Side-chain replacements in a minibinder against a Fusobacterium cysteine metabolism repressor

The target was a cysteine metabolism repressor from Fusobacterium, possibly a single domain of it, and the binder was a helical miniprotein of 68 residues.

Target sequence: MKITQETNCAIKTILYLSTLQKGEISPAKTIGKSIGFSDKFVLKVLRPLTSANIVLPFRGVTGGYCLGKTTDKITLFDVIVAVQNDINILTVMKNMSKKDIKKDEIFSIFDQIQELEKKILKKITFDMIINNKVNLKNILEDTL

Starting binder sequence: SEVEYHIEMAFEVIKNQLRGASKEEALRQLPDLLSDFVKILVAEGVTRRDAREIAADVRRLIIAHLNQ

Modelled complex:
């Protein structure tokens, strides 16, 4: 799996929005200043995050964004899927020649690795990240 | 619950957005603000009926706040 700059920006956006008080919203320009991205780039990731209902937009002169869910209900998987278009190795494997020896076995191996990766990412919430509660050994044991 | 979170968040955000507005100005802006909130909830998979009921609850809370 490749982590894009869009995903990096989206993760930082979620972490920033998690610091807002109840009823507080932040415009894209303020988010960008806080996390080190332009307002245009932040808007680029806010659109898919809004479409995935991870953030809530509020319009108007004093408009902005806040989280659309509590941090215990937002996973790393949710954010990655929302902002990345090419997260699967299997698309590359489907273009392999029919002459490739053990194509179906190789495909099965990478498919299993990707499914394990997805399962792990679905178990990592932003609440766990913020509170330093991510334990990969425990997550792996629960997943295998 | 997710519904309670949306009601609380929308109430607090809309209240803050209307801070400093006259009651008449607030009442003029409120339908558009609530309409946008309904659209967000429907996009999240809430039925339009349920989203409108949630928005009606938020409207009631805002009007009660304005009448204090």
């Amino acid at each position: 799996m490749k982590i894009t700059q869009e995903t990096n920006c989206a993760i930082k956006t979620i972490l920033y929005l998690s610091t807002l008080q109840k009823g507080e919203i932040s415009p894209a320009k303020t988010i960008g200043k806080s996390i080190g991205f332009s307002d245009k780039f932040v808007l680029k990731v806010l659109r898919p995050l809004t479409s995935a209902n991870i953030v809530l937009p509020f319009r108007g002169v004093t408009g902005g964004y806040c989280l659309g869910k509590t941090t215990d209900k937002i996973t790393l998987f949710d954010v990655i899927v929302a902002v990345q278009n090419d997260i699967n190795i299997l698309t590359v494997m489907k273009n392999m020649s029919k002459k490739d020896i053990k194509k179906d076995e190789i495909f099965s191996i990478f498919d299993q690795i990707q499914e394990l990766e997805k399962k792990i990412l679905k178990k990592i919430t932003f609440d766990m990240i913020i509170n330093n509660k991510v334990n990969l050994k425990n997550i792996l044991e629960d997943t295998l | 619950s997710e519904v309670e979170y949306h009601i609380e968040m929308a109430f607090e955000v809309i209240k803050n957005q209307l801070r400093g507005a006259s009651k008449e100005e607030a009442l003029r802006q409120l339908p558009d603000l609530l309409s946008d909130f309904v659209k967000i909830l429907v996009a999240e998979g809430v039925t339009r009926r349920d989203a409108r009921e949630i928005a009606a609850d938020v409207r009631r809370l805002i009007i009660a706040h304005l009448n204090q």

The site comprised target strand residues, including Leu56, Pro57, Phe58, Cys66 and Leu67, loops bearing Lys22, Asn53 and Arg59, and helical Thr50 and Ser51. The binder faced it with its first two helices. All structures and binding changes came from a computational model and were not measured.

1. The replacement p.Val13Thr altered a valine in the binder's first helix that rested against target Gly23, Ile25 and Phe58. Predicted binding went down against the running best, then the starting design. The variant could not be placed reliably, perhaps because a hydroxyl was poorly suited to this largely nonpolar patch.

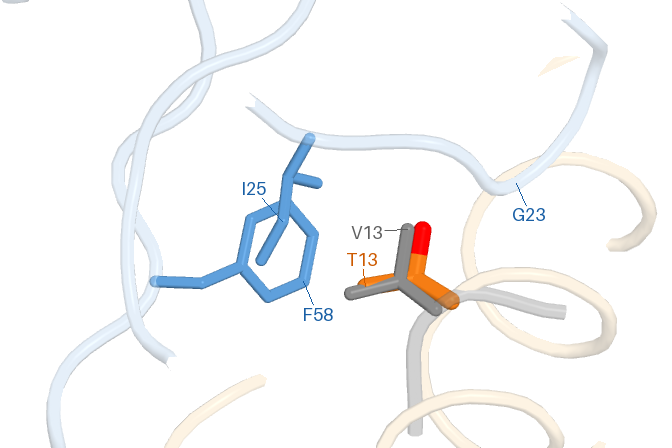
The p.Val13Thr site, with the old side chain gray, the new one orange, and target Gly23, Ile25 and Phe58 blue. The close-ups each come from a single predicted structure, whose polar contacts are dashed; only those that persist from model to model count as bonds in the text.

2. In p.Glu8Gln, an amide replaced the first-helix carboxylate that formed a salt bridge with target Lys22. The predicted change in binding was negligible, and glutamate was retained. Gln8 found no steady partner, and binder Asp36 stopped packing against target Arg59, suggesting that neither lost contact contributed much.

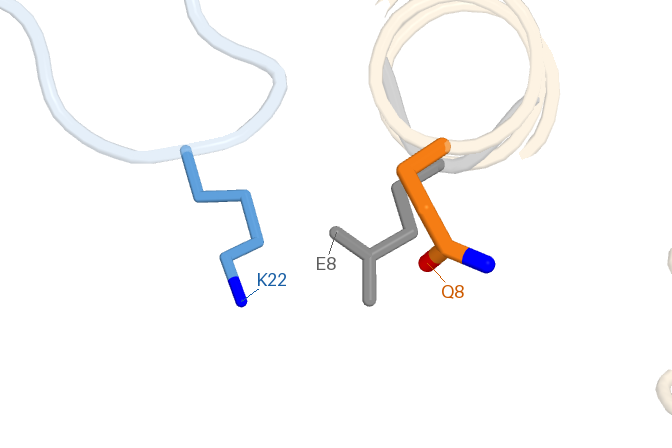
Replacement p.Glu8Gln beside target Lys22.

3. The replacement p.Gly45Tyr added a ring at a binder loop position that had no steady target contact. Modelled binding stayed about level, and glycine was kept. The variant's placement was uncertain, so contacts could not explain the result.

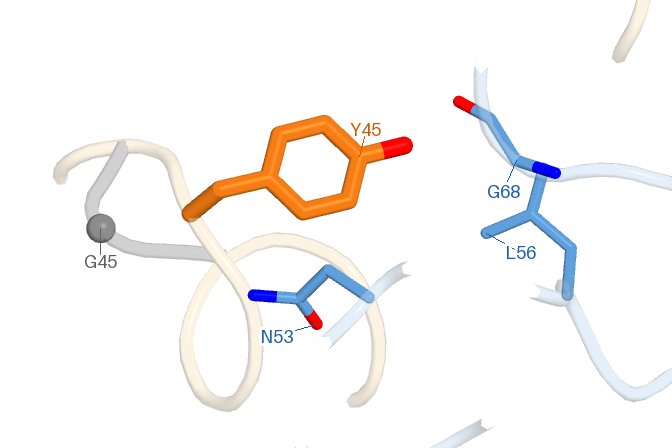
The p.Gly45Tyr variant laid onto the earlier design's pose, with target Asn53, Leu56 and Gly68.

4. Binder Tyr5, changed by p.Tyr5Lys, hydrogen-bonded to the backbone of target Leu67 and lay along target Gly68, Lys69 and Thr70. The prediction was that lysine would compromise binding. No dependable bound arrangement emerged; a flexible, charged chain probably substituted poorly for the flat ring and its hydroxyl.

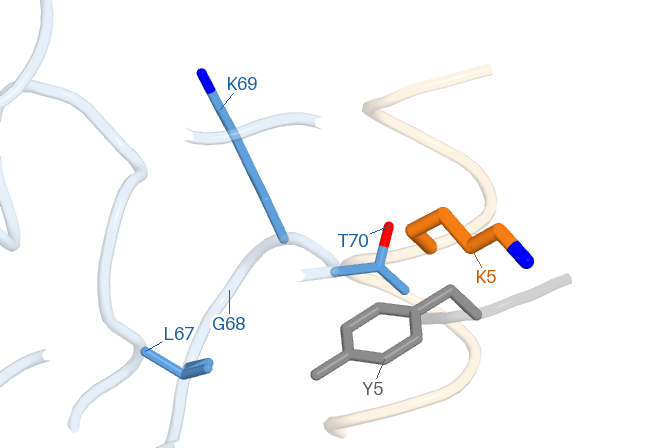
Replacement p.Tyr5Lys with target Leu67, Gly68, Lys69 and Thr70.

5. In the binder's second helix, p.Ile40Val shortened a side chain that touched target Pro57. The model suggested enhanced recognition of the target, and this variant became the running best. Val40 kept the proline contact, while binder Lys39 came near the like-charged target Arg59. Reduced bulk may have let the helix settle closer despite that repulsion.

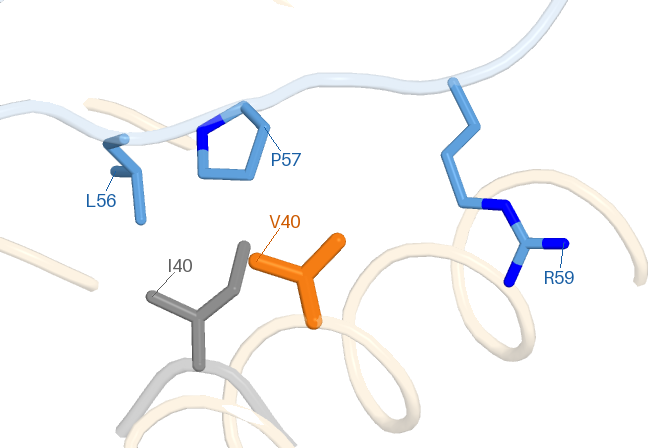
Replacement p.Ile40Val with target Leu56, Pro57 and Arg59.

6. The replacement p.Tyr5Leu removed the binder tyrosine that bonded to the backbone of target Leu67 and covered the stretch from there to Thr70. Computed binding fell below that of the running best. The variant had no reliable placement. Together with the lysine result, this implied a need for the ring, its hydroxyl or both.

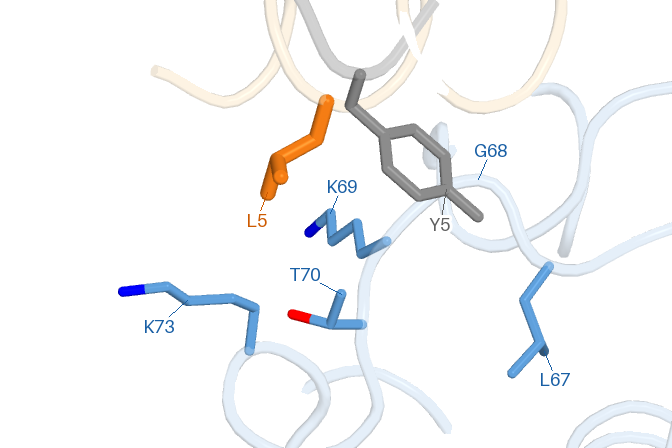
Replacement p.Tyr5Leu with target Leu67 through Thr70 and Lys73.

7. The replacement p.Glu8Lys reversed the charge of binder Glu8, which had no steady target contact in the running best. The predicted change in binding was a decrease. Lys8 also lacked a partner, while binder Ala10 met target Phe58 and binder Lys39 moved away from target Arg59. Repulsion from target Lys22 could explain why lysine was penalized where neutral glutamine had been tolerated.

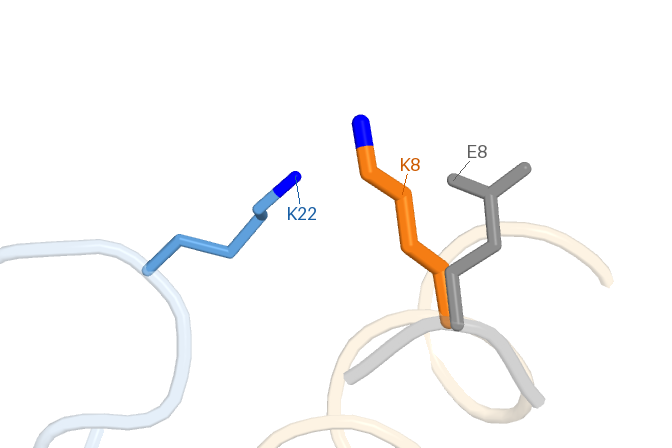
Replacement p.Glu8Lys beside target Lys22.

8. In p.Ala10Gly, the binder's first helix gave up a methyl group that grazed target Phe58. Modelled binding went down. The bound arrangement became uncertain, possibly because glycine loosened the helix or removed a small but useful nonpolar surface.

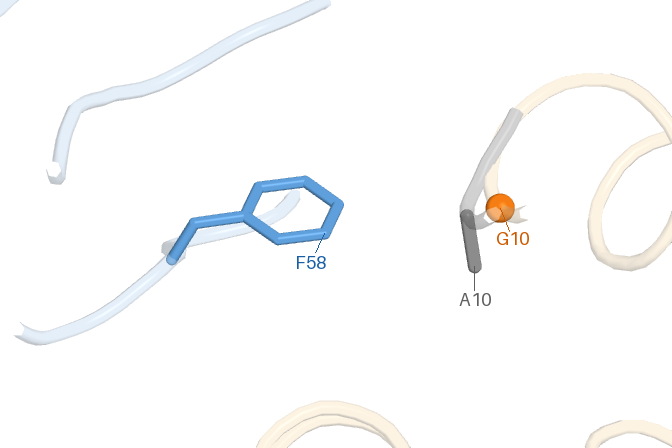
Replacement p.Ala10Gly beside target Phe58.

9. At the end of the binder's second helix, p.Glu44Leu replaced a glutamate that leaned on target Thr50. Leucine was predicted to impair binding. It only brushed target Thr50, Asn53 and Leu56, although binder Gln17 gained a hydrogen bond to target Thr62 and binder Lys39 drew away from target Arg59. A bulky hydrophobic group probably fitted this partly polar spot poorly.

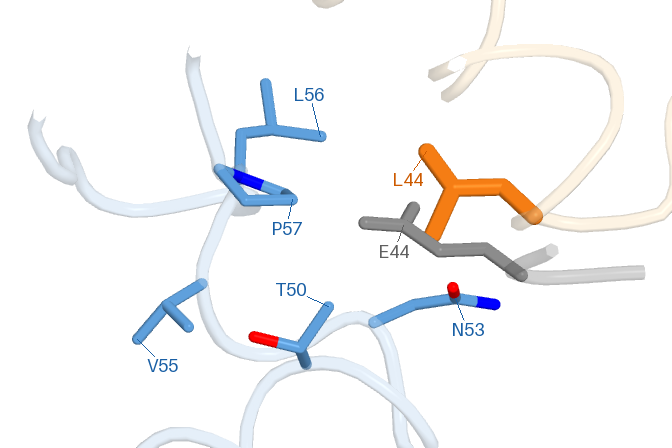
Replacement p.Glu44Leu with target Thr50, Asn53, Val55, Leu56 and Pro57.

10. The replacement p.Phe37Ala removed a second-helix ring that sat against target Leu56 and Phe58. The model suggested that this hindered recognition. Ala37 made no lasting contact with the target, presumably leaving part of the hydrophobic strand surface uncovered.

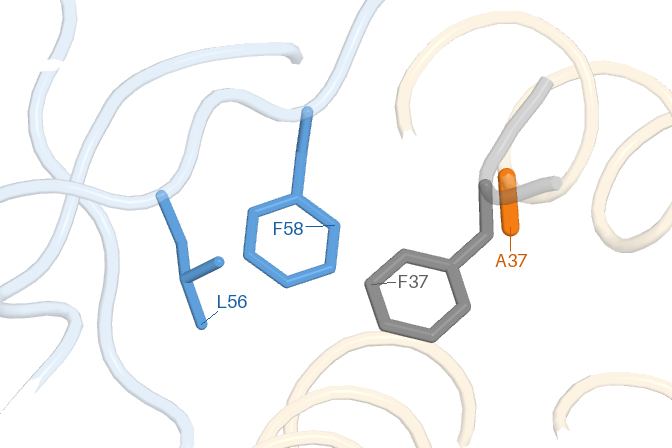
Replacement p.Phe37Ala with target Leu56 and Phe58.

11. In p.Glu44Thr, the binder glutamate touching target Thr50 gave way to a short, uncharged polar residue. Predicted binding rose above the running best, and the replacement was carried forward with Val40. Thr44 lightly touched target Thr50, Ser51 and Asn53, and binder Glu2 gained a hydrogen bond to that asparagine. Threonine's compact shape and hydroxyl plausibly suited these polar neighbors.

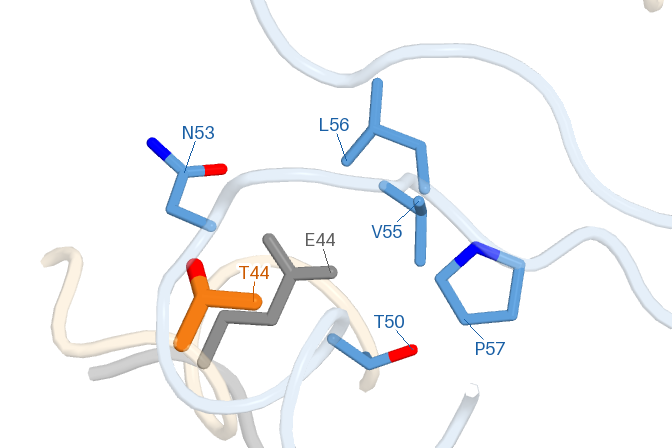
Replacement p.Glu44Thr with target Thr50, Asn53, Val55, Leu56 and Pro57.

12. The replacement p.Val40Gly removed the binder side chain resting on target Pro57. The computed change in binding was a large increase, making this variant the running best. Gly40 only skimmed target Pro57 and Arg59, but binder Ala10 and Lys39 now pressed against target Phe58 and Arg59, respectively, and binder Gln17 hydrogen-bonded to target Thr62. The trend from isoleucine through valine to glycine suggested that bulk here had held the surfaces apart, and that relieving it outweighed glycine's usual cost in a helix.

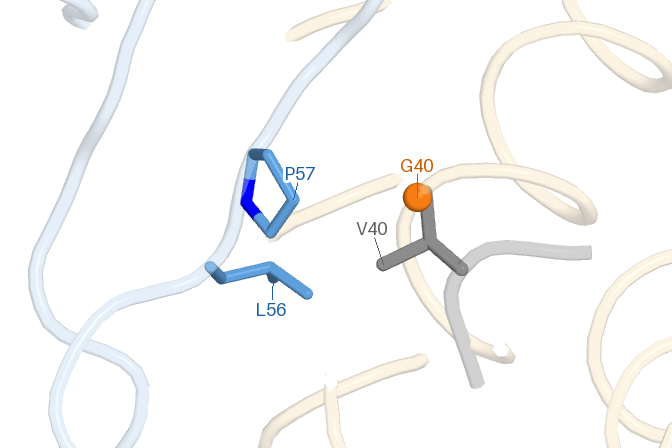
Replacement p.Val40Gly with target Leu56 and Pro57.

13. In p.Ala10Phe, a large ring replaced the binder methyl group now seated against target Phe58. Predicted binding dropped sharply. Phe10 reached target Leu56 and Phe58, but binder Phe37 lost its contact with Phe58 and binder Thr44 lost its contact with Leu56. The ring probably crowded out its neighbors in a space sized for alanine.

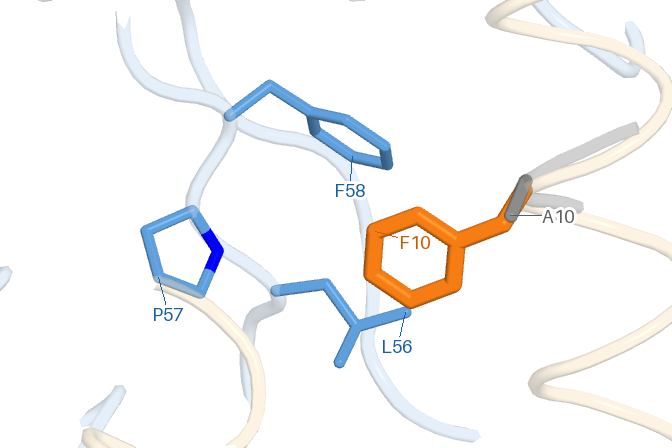
Replacement p.Ala10Phe with target Leu56, Pro57 and Phe58.

14. The replacement p.Glu12Gln neutralized a first-helix residue lying against target Lys22. Binding was predicted to be essentially untouched, and the running best stood. Gln12 kept that contact, and binder His6 gained a hydrogen bond to target Asn53. The negative charge therefore appeared dispensable.

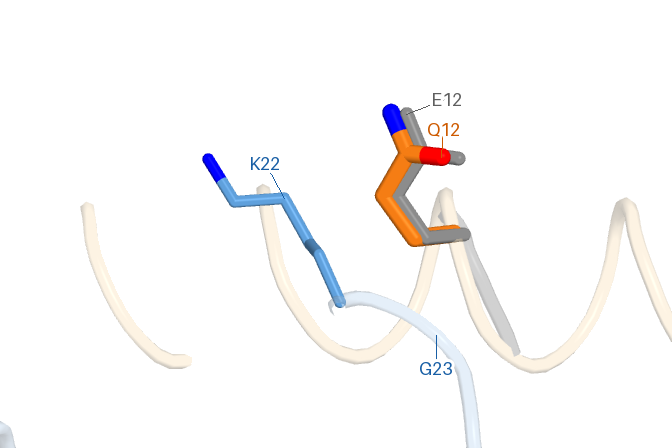
Replacement p.Glu12Gln with target Lys22 and Gly23.

15. The replacement p.Phe37Trp enlarged the binder ring adjoining target Phe58. The model suggested poorer recognition of the target. Trp37 still met Phe58, but binder Ala10 lost its contact with that residue, and binder Thr44 parted from target Leu56. The larger indole may have propped the interface open.

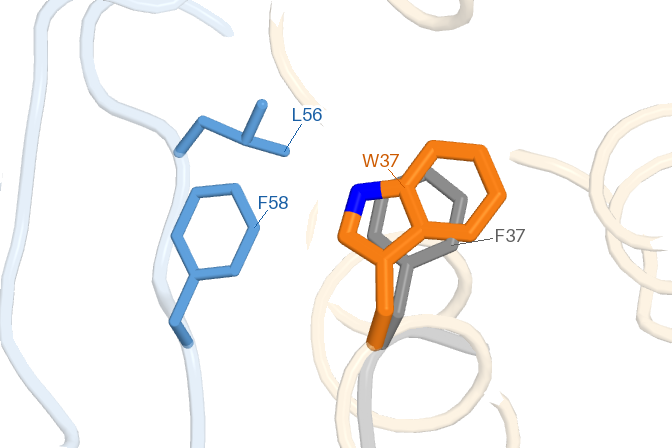
Replacement p.Phe37Trp with target Leu56 and Phe58.

16. In p.Gln17Leu, a nonpolar group replaced the first-helix amide that hydrogen-bonded to target Thr62. Computed binding was about level with the running best, so glutamine remained. Leu17 only grazed Thr62, binder His6 gained a hydrogen bond to target Asn53, and binder Thr44 lost contact with target Leu56. The original bond was probably minor, or its loss was offset.

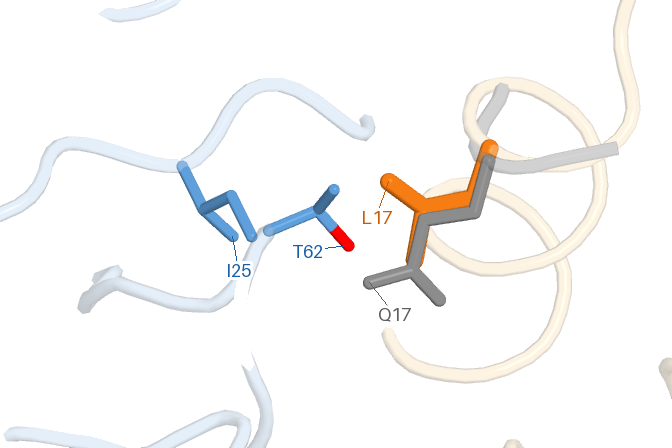
Replacement p.Gln17Leu with target Ile25 and Thr62.

17. The replacement p.Thr44Met lengthened a binder side chain that now nestled against target Asn53 and Leu56. The predicted change in binding was a decrease. Met44 kept both contacts and added target Pro57, so contacts alone did not explain the decline. As with leucine, a larger nonpolar group may have been ill suited to this partly polar spot.

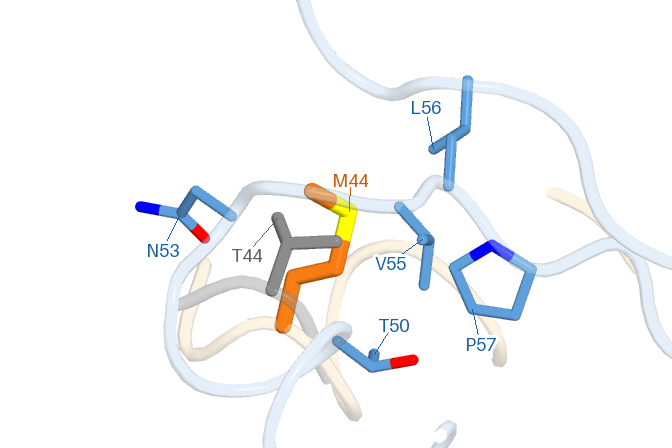
Replacement p.Thr44Met with target Thr50, Asn53, Val55, Leu56 and Pro57.

18. The replacement p.Asp36Asn removed the charge from a second-helix residue resting against target Arg59. Modelled binding held roughly steady, and aspartate was kept. Asn36 preserved the contact and added a hydrogen bond to the arginine's backbone, while binder Lys39 lost its packing there. These changes may have cancelled out.

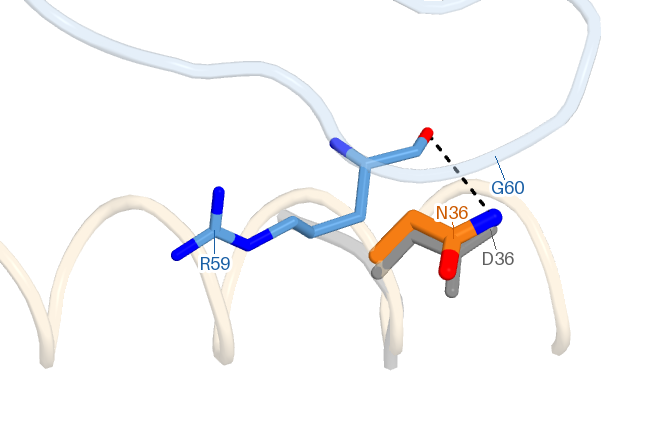
Replacement p.Asp36Asn with target Arg59 and Gly60.

19. In p.Asn16Ala, the binder's first helix gave up an amide that hydrogen-bonded to the backbone of target Gly23. The prediction was that binding would be little affected, and the running best stood. Ala16 scarcely reached Gly23, while binder His6 gained a hydrogen bond to target Asn53. The bond to the loop thus seemed inessential.

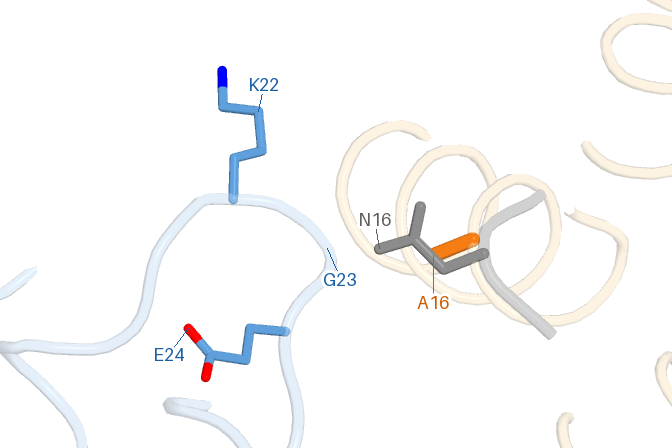
Replacement p.Asn16Ala with target Lys22, Gly23 and Glu24.

The best design overall came from trial 12 and differed from the start by p.Ile40Gly, reached through valine, and p.Glu44Thr. Its predicted binding was far better than that of the starting design, and its interface was modelled with confidence.

Final binder sequence: SEVEYHIEMAFEVIKNQLRGASKEEALRQLPDLLSDFVKGLVATGVTRRDAREIAADVRRLIIAHLNQ

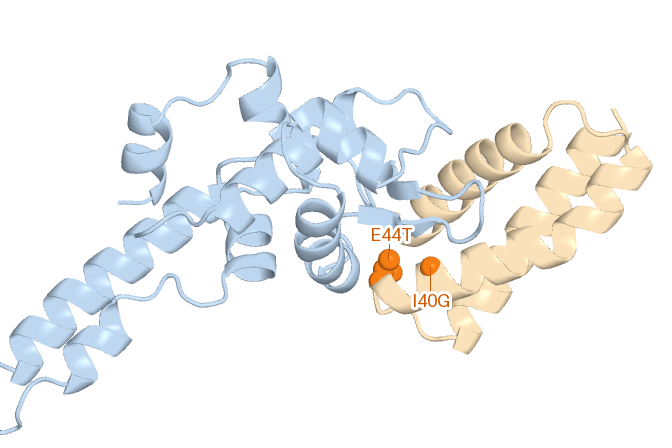
The whole final complex, with the target pale blue, the binder pale orange, and the changed residues Gly40 and Thr44 as orange spheres.

The predictions favored an interface carried by binder Tyr5 along target Leu67 to Thr70, nonpolar Val13 against target Gly23, Ile25 and Phe58, and binder Ala10 and Phe37 together on target Phe58. They also favored minimal bulk at binder position 40, opposite target Pro57, and a compact polar residue at position 44, near target Asn53. Binder His6 and Met9 touched target Leu56 and Cys66, respectively, but were never varied. The charges at binder positions 8, 12 and 36 and the amides at 16 and 17 could each be removed singly with little predicted effect.

In the binder, the predictions disfavored lysine or leucine at position 5, a positive charge at 8, added polarity at 13, either shrinking or enlarging 10 and 37, and large nonpolar groups at 44. Overall, they favored closely sized hydrophobic contacts and a second helix trimmed where it faced the target's strand proline.